# Side-chain preferences of a minibinder against a Mut7-C RNase domain protein

The site on this Mut7-C RNase domain-containing protein from Halobacteria posed a problem of mixed chemistry. Aliphatic and aromatic side chains lay among hydroxyls, histidines and charges of both signs, spread over helices, strands and loops. A binder had to cover nonpolar surface without leaving polar groups cut off from water and short of partners. All structures and binding effects described here were predicted by computation, and none was measured.

Target sequence: MGRRFFLDVMLGSLSTYLRMCGYDAAYALDRGVEADDAILELAGTEDRTLVTRDVQLAERADDAFLIESLDVRDQLRELRNDGVNLSLSEPARCSSCNGKLVRDDGPAPDHAPDGKPVWRCRDCGKRFWKGSHWESVERTLSEL

Starting minibinder, 77 residues: MTAEEFNKELDELEALYNKYVERGVTDDDIKELVVKNYKIYNQMMASQYERKDPLTDEEFDALEDRRKEILDKIASL

Backbone model:
């Protein structure tokens, strides 16, 4: 029973990290919503924890987490201090669109590293592998 | 997008930062800067996996270091 998130417009980078940690993390601009009432309705209807820097919005939500920092490393610390597990184990969620990832055993993309596993998003089709960016995120999470 | 094009976008973001700081930054300005910084990050992530004009690991790392430095400045406002 994993925690599911809805992140407001200011928290796009945080949504990317959460997706890389395997969380179902919806992001307001991906859904085309910015208005408070629409955000609250979607988060509530989908049983998501609303993650926001807006105190009044957080107070209106049934389930909210107030983020105080602008720096994503500090935001991750705030979530970890609330008991959110932040680890990279296997690619499970598309960092771009929140879709589920599956292994892609087809021909590797031209620029993909030889011999490394590739994952593909079932929703948007983007492909991912564990490159230098994955290693950078892994380091950031280890230093929290 | 190419590394040159991403550096141009970071130049524009930094110029916007400087403009807002000069005149007195507002909460709405900070929101705009944070969202623009994220959009560049999102495009950089996508470009690393695109078939056309993918960023190399070295290019990505350099751009990411620069982007983070700009975000640190925004976070200090």
């Amino acid at each position: 029973m994993g925690r599911r998130f809805f992140l407001d417009v200011m928290l796009g980078s945080l949504s990317t990290y959460l997706r890389m940690c395997g969380y179902d993390a919806a992001y307001a601009l991906d859904r085309g919503v910015e208005a408070d009432d629409a955000i609250l309705e979607l988060a509530g209807t989908e049983d998501r924890t609303l993650v926001t820097r807006d105190v009044q919005l957080a107070e209106r939500a049934d389930d909210a987490f107030l983020i105080e920092s602008l720096d994503v490393r500090d935001q991750l610390r705030e979530l970890r201090n609330d008991g959110v597990n932040l680890s990279l184990s296997e690619p499970a969620r598309c960092s771009s669109c929140n879709g589920k990832l599956v292994r892609d055993d087809g021909p590797a993309p031209d620029h993909a590293p030889d011999g490394k596993p590739v994952w593909r998003c079932r929703d948007c089709g983007k492909r991912f592998w564990k490159g230098s960016h994955w290693e950078s995120v892994e380091r950031t999470l280890s230093e929290l | 997008m190419t590394a040159e094009e991403f550096n141009k976008e970071l130049d524009e973001l930094e110029a916007l930062y400087n403009k807002y700081v000069e005149r007195g930054v507002t909460d709405d300005d900070i929101k705009e800067l944070v969202v623009k910084n994220y959009k560049i990050y999102n495009q950089m992530m996508a470009s690393q996996y695109e078939r056309k004009d993918p960023l190399t690991d070295e290019e990505f790392d350099a751009l990411e270091d620069r982007r983070k430095e700009i975000l640190d400045k925004i976070a200090s406002l």

The starting binder met the target through helix 2, helix 3 and the loop between them. Each round made one mutation in the reference, the best design up to that point, and was compared with it. A mutation was carried forward only if it improved predicted binding.

## Round 1: Asn42 to Arg

Mutating Asn42 to Arg in binder helix 2 greatly improved predicted binding, and the variant became the reference. Asparagine had only grazed target Ser96. Arginine hydrogen-bonded to that residue's backbone and formed a salt bridge with target Asp30. Its longer reach probably outweighed the cost of approaching the positive charge of target Arg19.

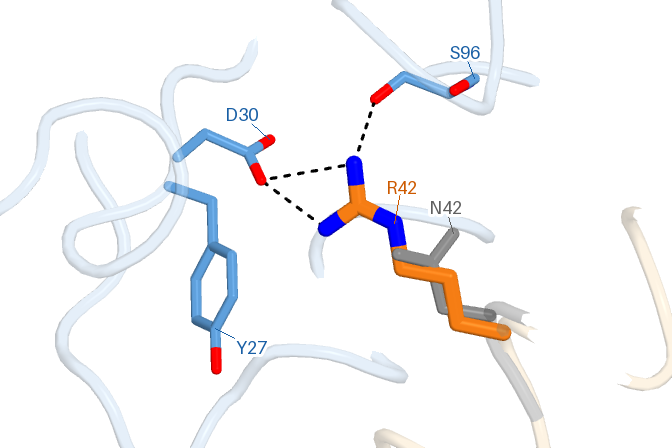
Asn42 to Arg, with the old side chain in gray, the new one in orange, and target Tyr27, Asp30 and Ser96 in blue. The close-ups each come from a single predicted structure, whose polar contacts are dashed; the text follows the consensus of the predictions, so the two can differ.

## Round 2: Tyr41 to Arg

Tyr41 to Arg, in helix 2, was predicted to impair binding severely. Tyrosine had rested against target Thr16 and His133 and hydrogen-bonded to the histidine. The mutant could not be placed reliably on the target, so its contacts were unknown. A flexible cation may have been a poor substitute for the ring.

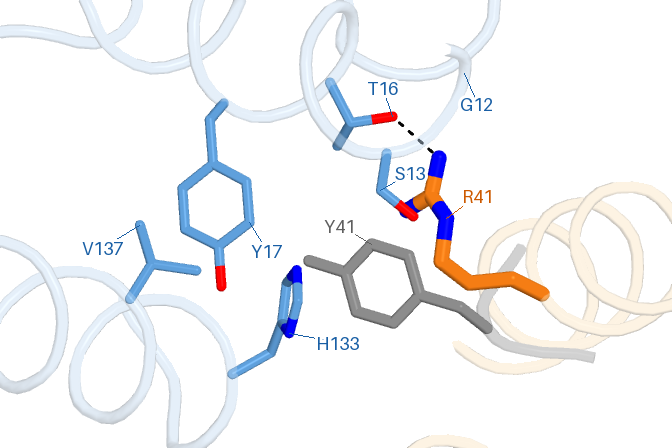
Tyr41 to Arg, shown with target Ser13, Thr16, Tyr17 and His133.

## Round 3: Lys52 to Thr

In the binder loop, Lys52 to Thr reduced predicted binding. Lysine had made marginal contact with target His111, and threonine had no consistent partner. A salt bridge appeared elsewhere, between binder Asp72 and target Arg73. These contacts did not explain the decline.

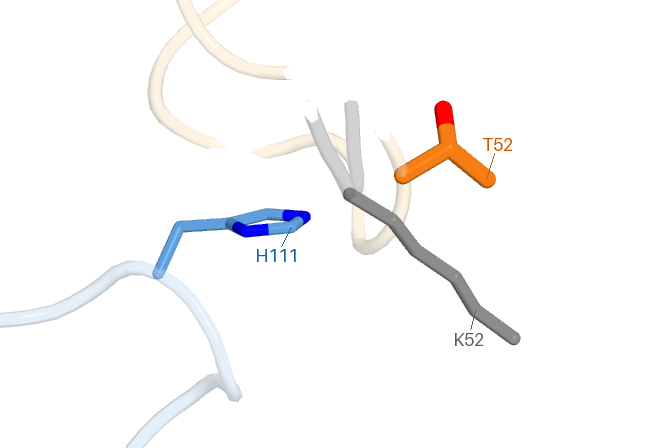
Lys52 to Thr, shown with target His111.

## Round 4: Arg42 to His

Predicted binding was reduced by Arg42 to His in helix 2. Histidine hydrogen-bonded to target Ser96 but lacked arginine's salt bridge to target Asp30. Gains elsewhere, including binder Pro54 against target His111, did not compensate. Either the shorter reach or the loss of a full charge could have been responsible.

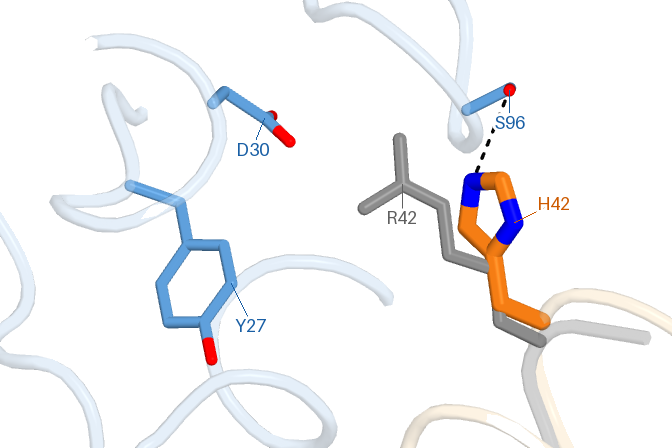
Arg42 to His, with target Tyr27, Asp30 and Ser96.

## Round 5: Val34 to Trp

Val34 to Trp, in helix 2, sharply reduced predicted binding. Valine had packed against target Met10. Tryptophan kept that contact, hydrogen-bonded to the same residue's backbone and reached target Leu70. The added contacts did not account for the result, although the bulky indole may have been hard to accommodate where a compact side chain had fitted.

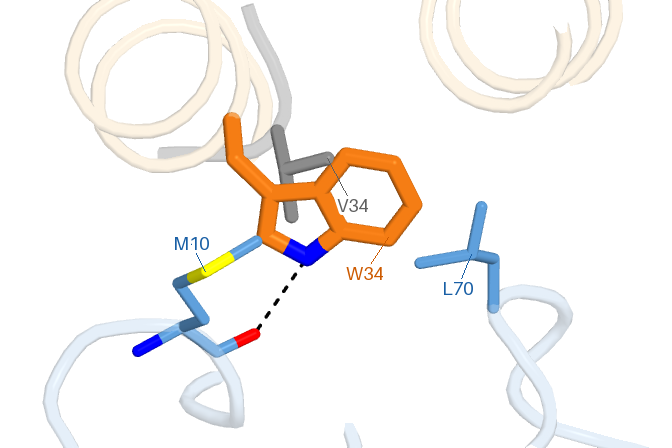
Val34 to Trp, beside target Met10 and Leu70.

## Round 6: Phe60 to His

In helix 3, Phe60 to His was predicted to impair binding strongly. The phenyl ring had lain against target His133, whereas histidine held no steady contact. The hydrogen bond from binder Tyr41 to target His133 also disappeared. A smaller, more polar ring apparently could not supply the same hydrophobic cover.

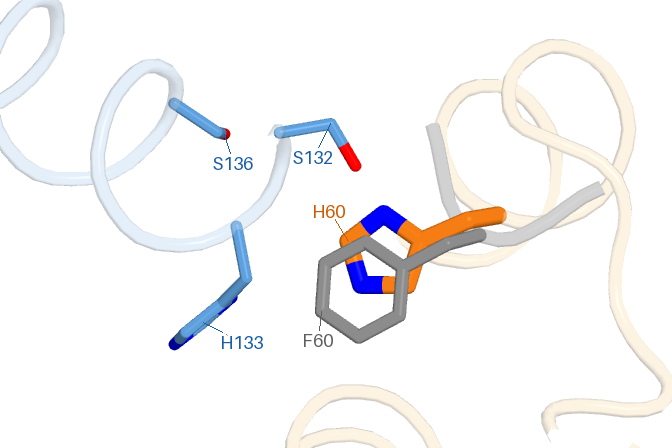
Phe60 to His, with target Ser132, His133 and Ser136.

## Round 7: Tyr38 to Ala

Mutating Tyr38 to Ala in helix 2 reduced predicted binding. Tyrosine had covered target Gly12, Ser13 and Tyr27, of which alanine reached only the glycine. Binder Val34 and Val35 gained nonpolar contacts, while binder Tyr41 lost its hold on target His133. A methyl group probably covered too little surface and offered no polar interaction in exchange.

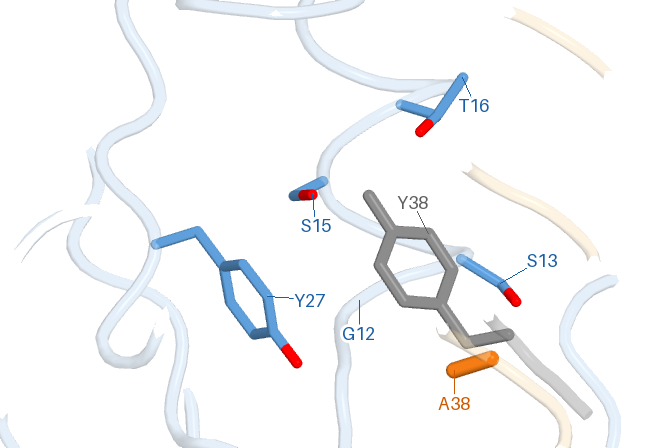
Tyr38 to Ala, with target Gly12, Ser13 and Tyr27.

## Round 8: Glu64 to Lys

A large reduction in predicted binding followed Glu64 to Lys in helix 3. Both side chains merely brushed target Ser136, so direct contacts offered no explanation. Among other changes, binder Tyr41 lost its packing on target Thr16 and its hydrogen bond to target His133. The charge reversal may have been unfavorable near target Arg139, although no contact with it was seen.

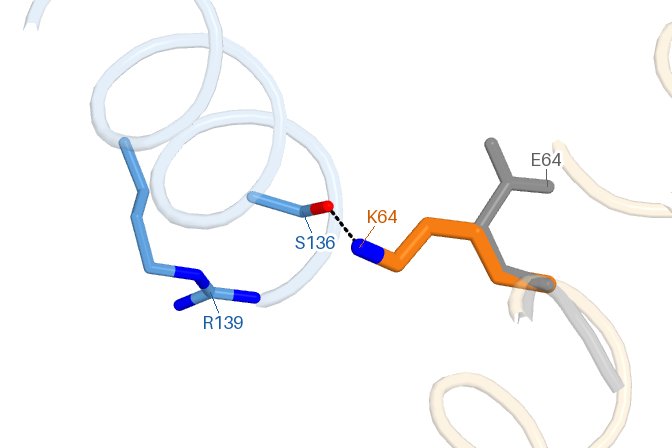
Glu64 to Lys, with target Ser136 and Arg139.

## Round 9: Arg51 to Val

The loop mutation Arg51 to Val left predicted binding essentially unchanged and was not retained. Arginine and valine each made only glancing contact with target His111. The long, positive side chain therefore seemed to contribute little in this pose.

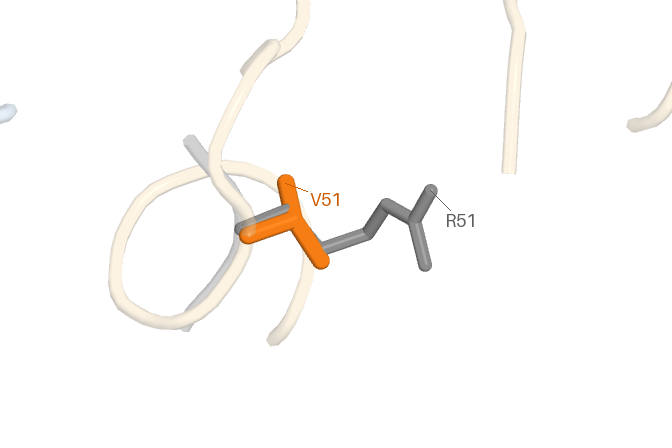
Arg51 to Val, with no target residue near enough to be drawn.

## Round 10: Met45 to His

Met45 to His, in helix 2, greatly reduced predicted binding. Methionine had packed against target Thr16 and His133. Histidine kept only the latter contact, adding a hydrogen bond to it, while binder Tyr49 lost its hydrogen bonds to target His111 and Trp129. A flexible, nonpolar chain probably fitted this space better than a rigid, polar ring.

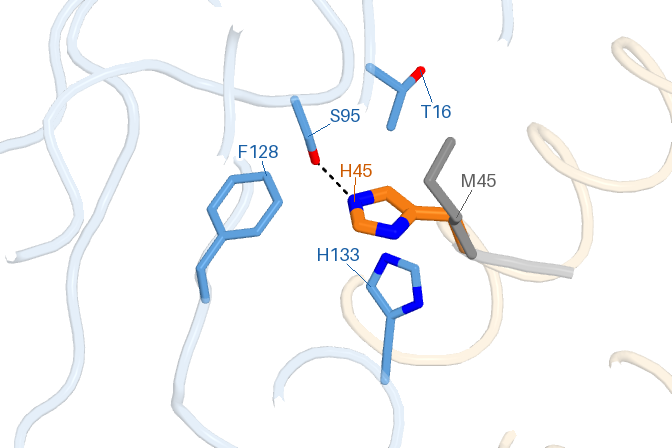
Met45 to His, with target Thr16, Phe128 and His133.

## Round 11: Arg67 to Thr

Predicted binding was strongly reduced by Arg67 to Thr in helix 3. Arginine had only skimmed target Ser13, and threonine made no lasting contact. Other contacts were rearranged, with some gains, but binder Tyr41 no longer packed on target Thr16 and His133. The effect may have been indirect, perhaps because β-branched threonine suits a helix less well than arginine does.

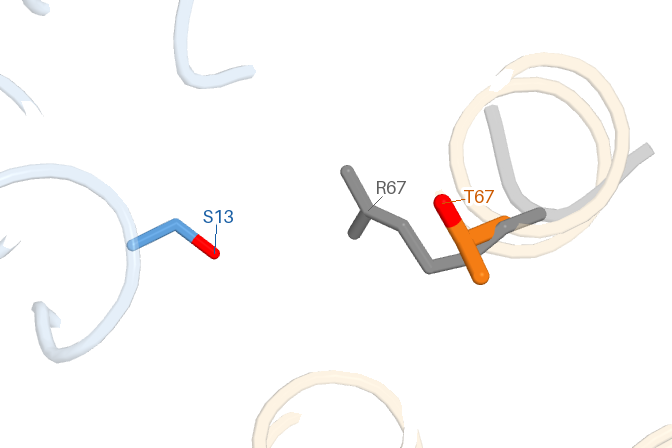
Arg67 to Thr, shown with target Ser13.

## Round 12: Tyr49 to Ile

At the end of helix 2, Tyr49 to Ile was predicted to impair binding severely. Tyrosine had packed against target Phe128, Trp129 and His133, with backbone-mediated hydrogen bonds to target His111 and Trp129. Isoleucine touched only target Arg127 and Phe128, and binder Asp57 lost its hydrogen bond to target Ser132. This aromatic patch appeared to favor a broad ring able to hydrogen-bond.

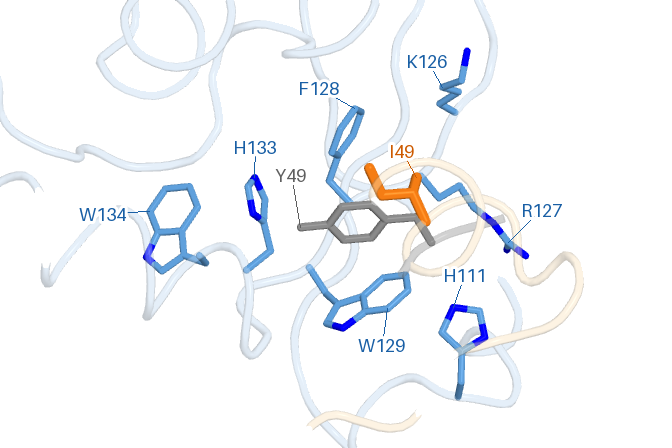
Tyr49 to Ile, with target His111, Arg127, Phe128, Trp129 and His133.

## Round 13: Arg42 to Gln

With Arg42 to Gln, predicted binding was about the same, and the reference kept arginine. Glutamine lay at the fringe of target Asp30, without the salt bridge or the hydrogen bond to target Ser96. Positive charge thus seemed dispensable here, possibly because losing it also relieved repulsion from target Arg19.

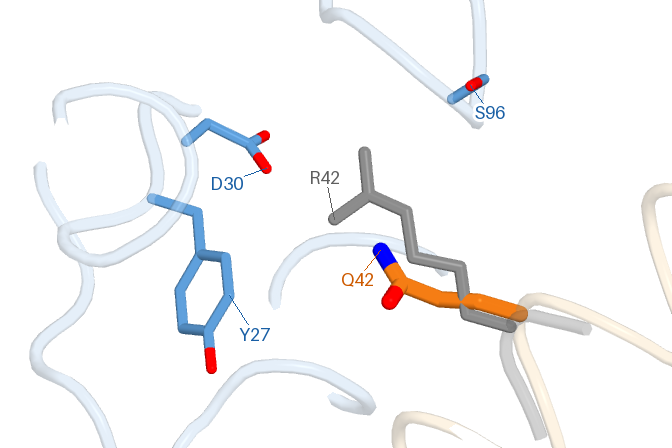
Arg42 to Gln, with target Tyr27, Asp30 and Ser96.

## Round 14: Arg42 to Gly

Arg42 to Gly greatly reduced predicted binding. The contacts with target Asp30 and Ser96 vanished, as did hydrogen bonds made by binder Tyr41 and Tyr49. At this position, arginine and glutamine had both outperformed histidine, asparagine and glycine. That pattern suggested a preference for a long, helix-favoring side chain more than for any single bond.

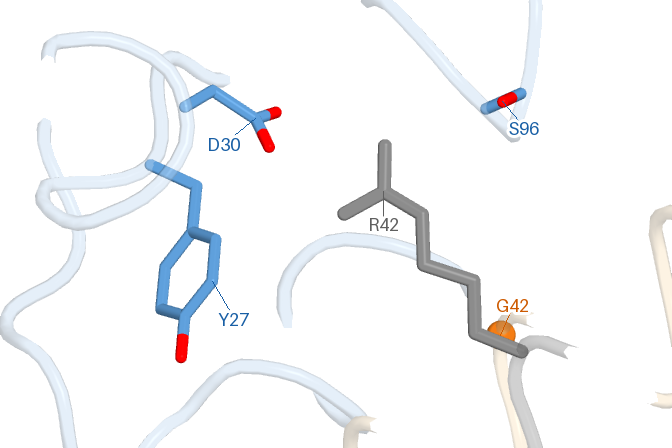
Arg42 to Gly, with target Tyr27, Asp30 and Ser96.

## Round 15: Phe60 to Val

Phe60 to Val, in helix 3, was predicted to impair binding. Valine lost the ring's contact with target His133, and hydrogen bonds from binder Tyr49 and Asp57 to target Trp129 and Ser132, respectively, were also lost. The penalty was smaller than for histidine, suggesting that both nonpolar character and size mattered.

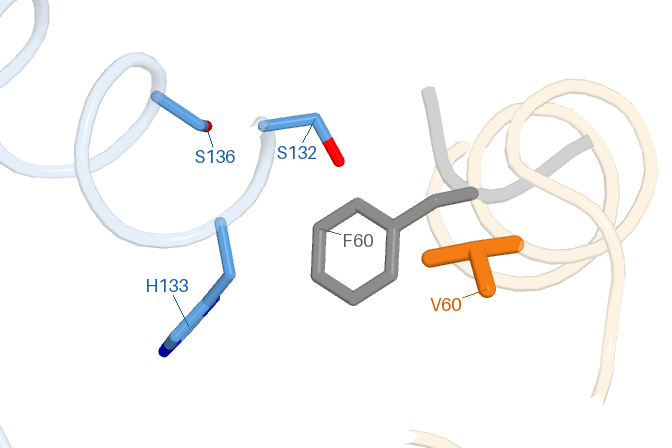
Phe60 to Val, with target Ser132, His133 and Ser136.

## Round 16: Tyr38 to Asp

Mutating Tyr38 to Asp improved predicted binding, and this variant, which also carried Arg42, became the reference. Aspartate gave up tyrosine's contact with target Tyr27 but stayed against target Gly12 and Ser13, hydrogen-bonding to both backbones and to the serine side chain. These residues began a target helix, where free backbone NH groups and the helix dipole generally favor a carboxylate. Such capping would explain why aspartate helped where alanine had not.

The pose also shifted. Binder Val34 gained contact with target Leu70, and binder Val35 with target Val9 and Met10, while binder Tyr41 left target Thr16 and His133.

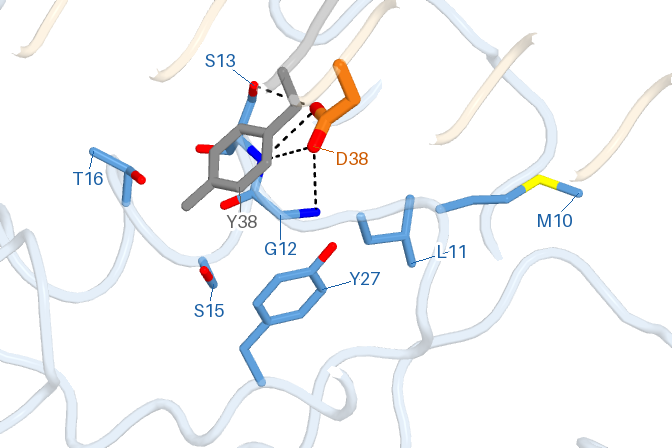
Tyr38 to Asp, with target Met10, Gly12, Ser13 and Tyr27.

## Round 17: Arg51 to Glu

Predicted binding was improved by Arg51 to Glu in the loop, and the mutation joined the reference. Arginine had rested on target His111, whereas glutamate formed a salt bridge with target Arg127. Binder Tyr41 gained packing on target Tyr17, and binder Met45 on target Ser13 and Thr16. Because valine had made no difference here, albeit in the earlier pose, the benefit probably came from adding a negative charge more than from removing arginine.

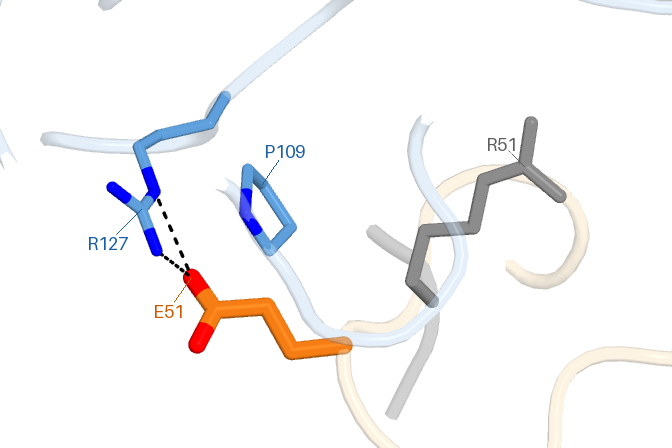
Arg51 to Glu, with the old binder superimposed on the new pose and target Pro109 and Arg127 drawn.

## Round 18: Lys68 to His

In helix 3, Lys68 to His left predicted binding effectively unchanged, so lysine stayed. Both side chains packed against target Asp71, and histidine added a hydrogen bond to it. That bond may simply have offset the loss of lysine's attraction to the carboxylate.

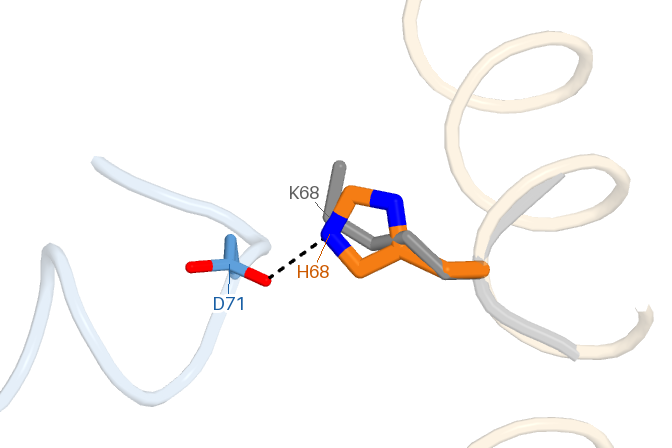
Lys68 to His, beside target Asp71.

## Round 19: Leu71 to Ile

Leu71 to Ile, in binder helix 3, reduced predicted binding. Leucine had packed against target Leu70 and Asp71, which isoleucine scarcely reached. Binder Asp72 came close to the like charge of target Asp71, and binder Tyr41 and Met45 lost some packing. As the two side chains are isomers, the position of the branch was the likely cause.

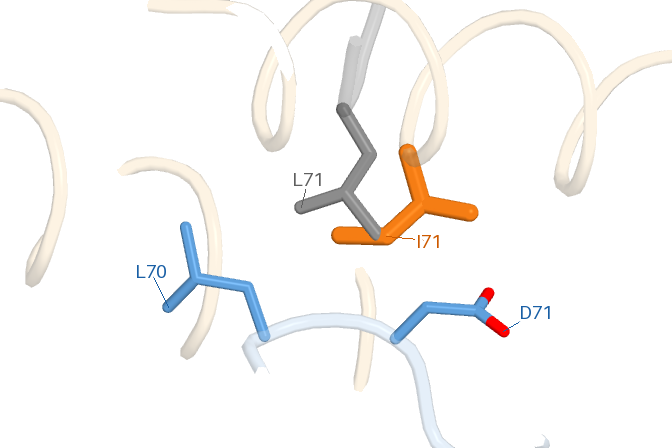
Binder Leu71 to Ile, with target Leu70 and Asp71.

## The design combining Asn42 to Arg, Tyr38 to Asp and Arg51 to Glu

The best design in the series was the reference from round 17, which carried these three mutations. Its predicted binding was greatly improved over the start, and its interface was modelled with confidence.

Final sequence: MTAEEFNKELDELEALYNKYVERGVTDDDIKELVVKNDKIYRQMMASQYEEKDPLTDEEFDALEDRRKEILDKIASL

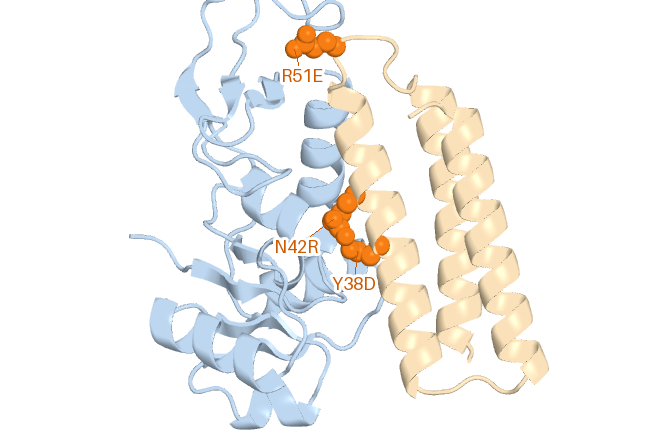
The whole final complex, with the target in pale blue, the binder in pale orange and the side chains that differ from the start as orange spheres.

## What the predictions favored

Helix 2 carried most of the interface. The predictions favored aspartate at binder position 38, facing the helix start at target Gly12 and Ser13, and a long, helix-compatible side chain at position 42. In the final pose, binder Arg42 lay against target Gly12, Ser13 and Tyr27 and hydrogen-bonded to the tyrosine, with its earlier salt bridge gone. Around this pair, the preferred binder residues were a compact Val34 against target Met10 and Leu70, an aromatic Tyr41 against target Tyr17 and Val72, a flexible Met45 spanning target Thr16 and His133, and Tyr49 on target Phe128 and Trp129.

In the binder loop, the predictions favored glutamate at position 51, opposite target Arg127. In helix 3, they favored leucine at position 71, against target Leu70 and Asp71, while position 68 accepted lysine or histidine. Binder Lys52, Phe60, Glu64 and Arg67 were also preferred to their replacements, although they were tested only before the pose shifted and lay outside the final interface.

The binder changes that the predictions disfavored were added bulk at position 34, truncation to alanine at 38 or glycine at 42, histidine at 45 or 60, a positive charge at 41 or 64, and β-branched replacements at 49, 52, 60, 67 or 71.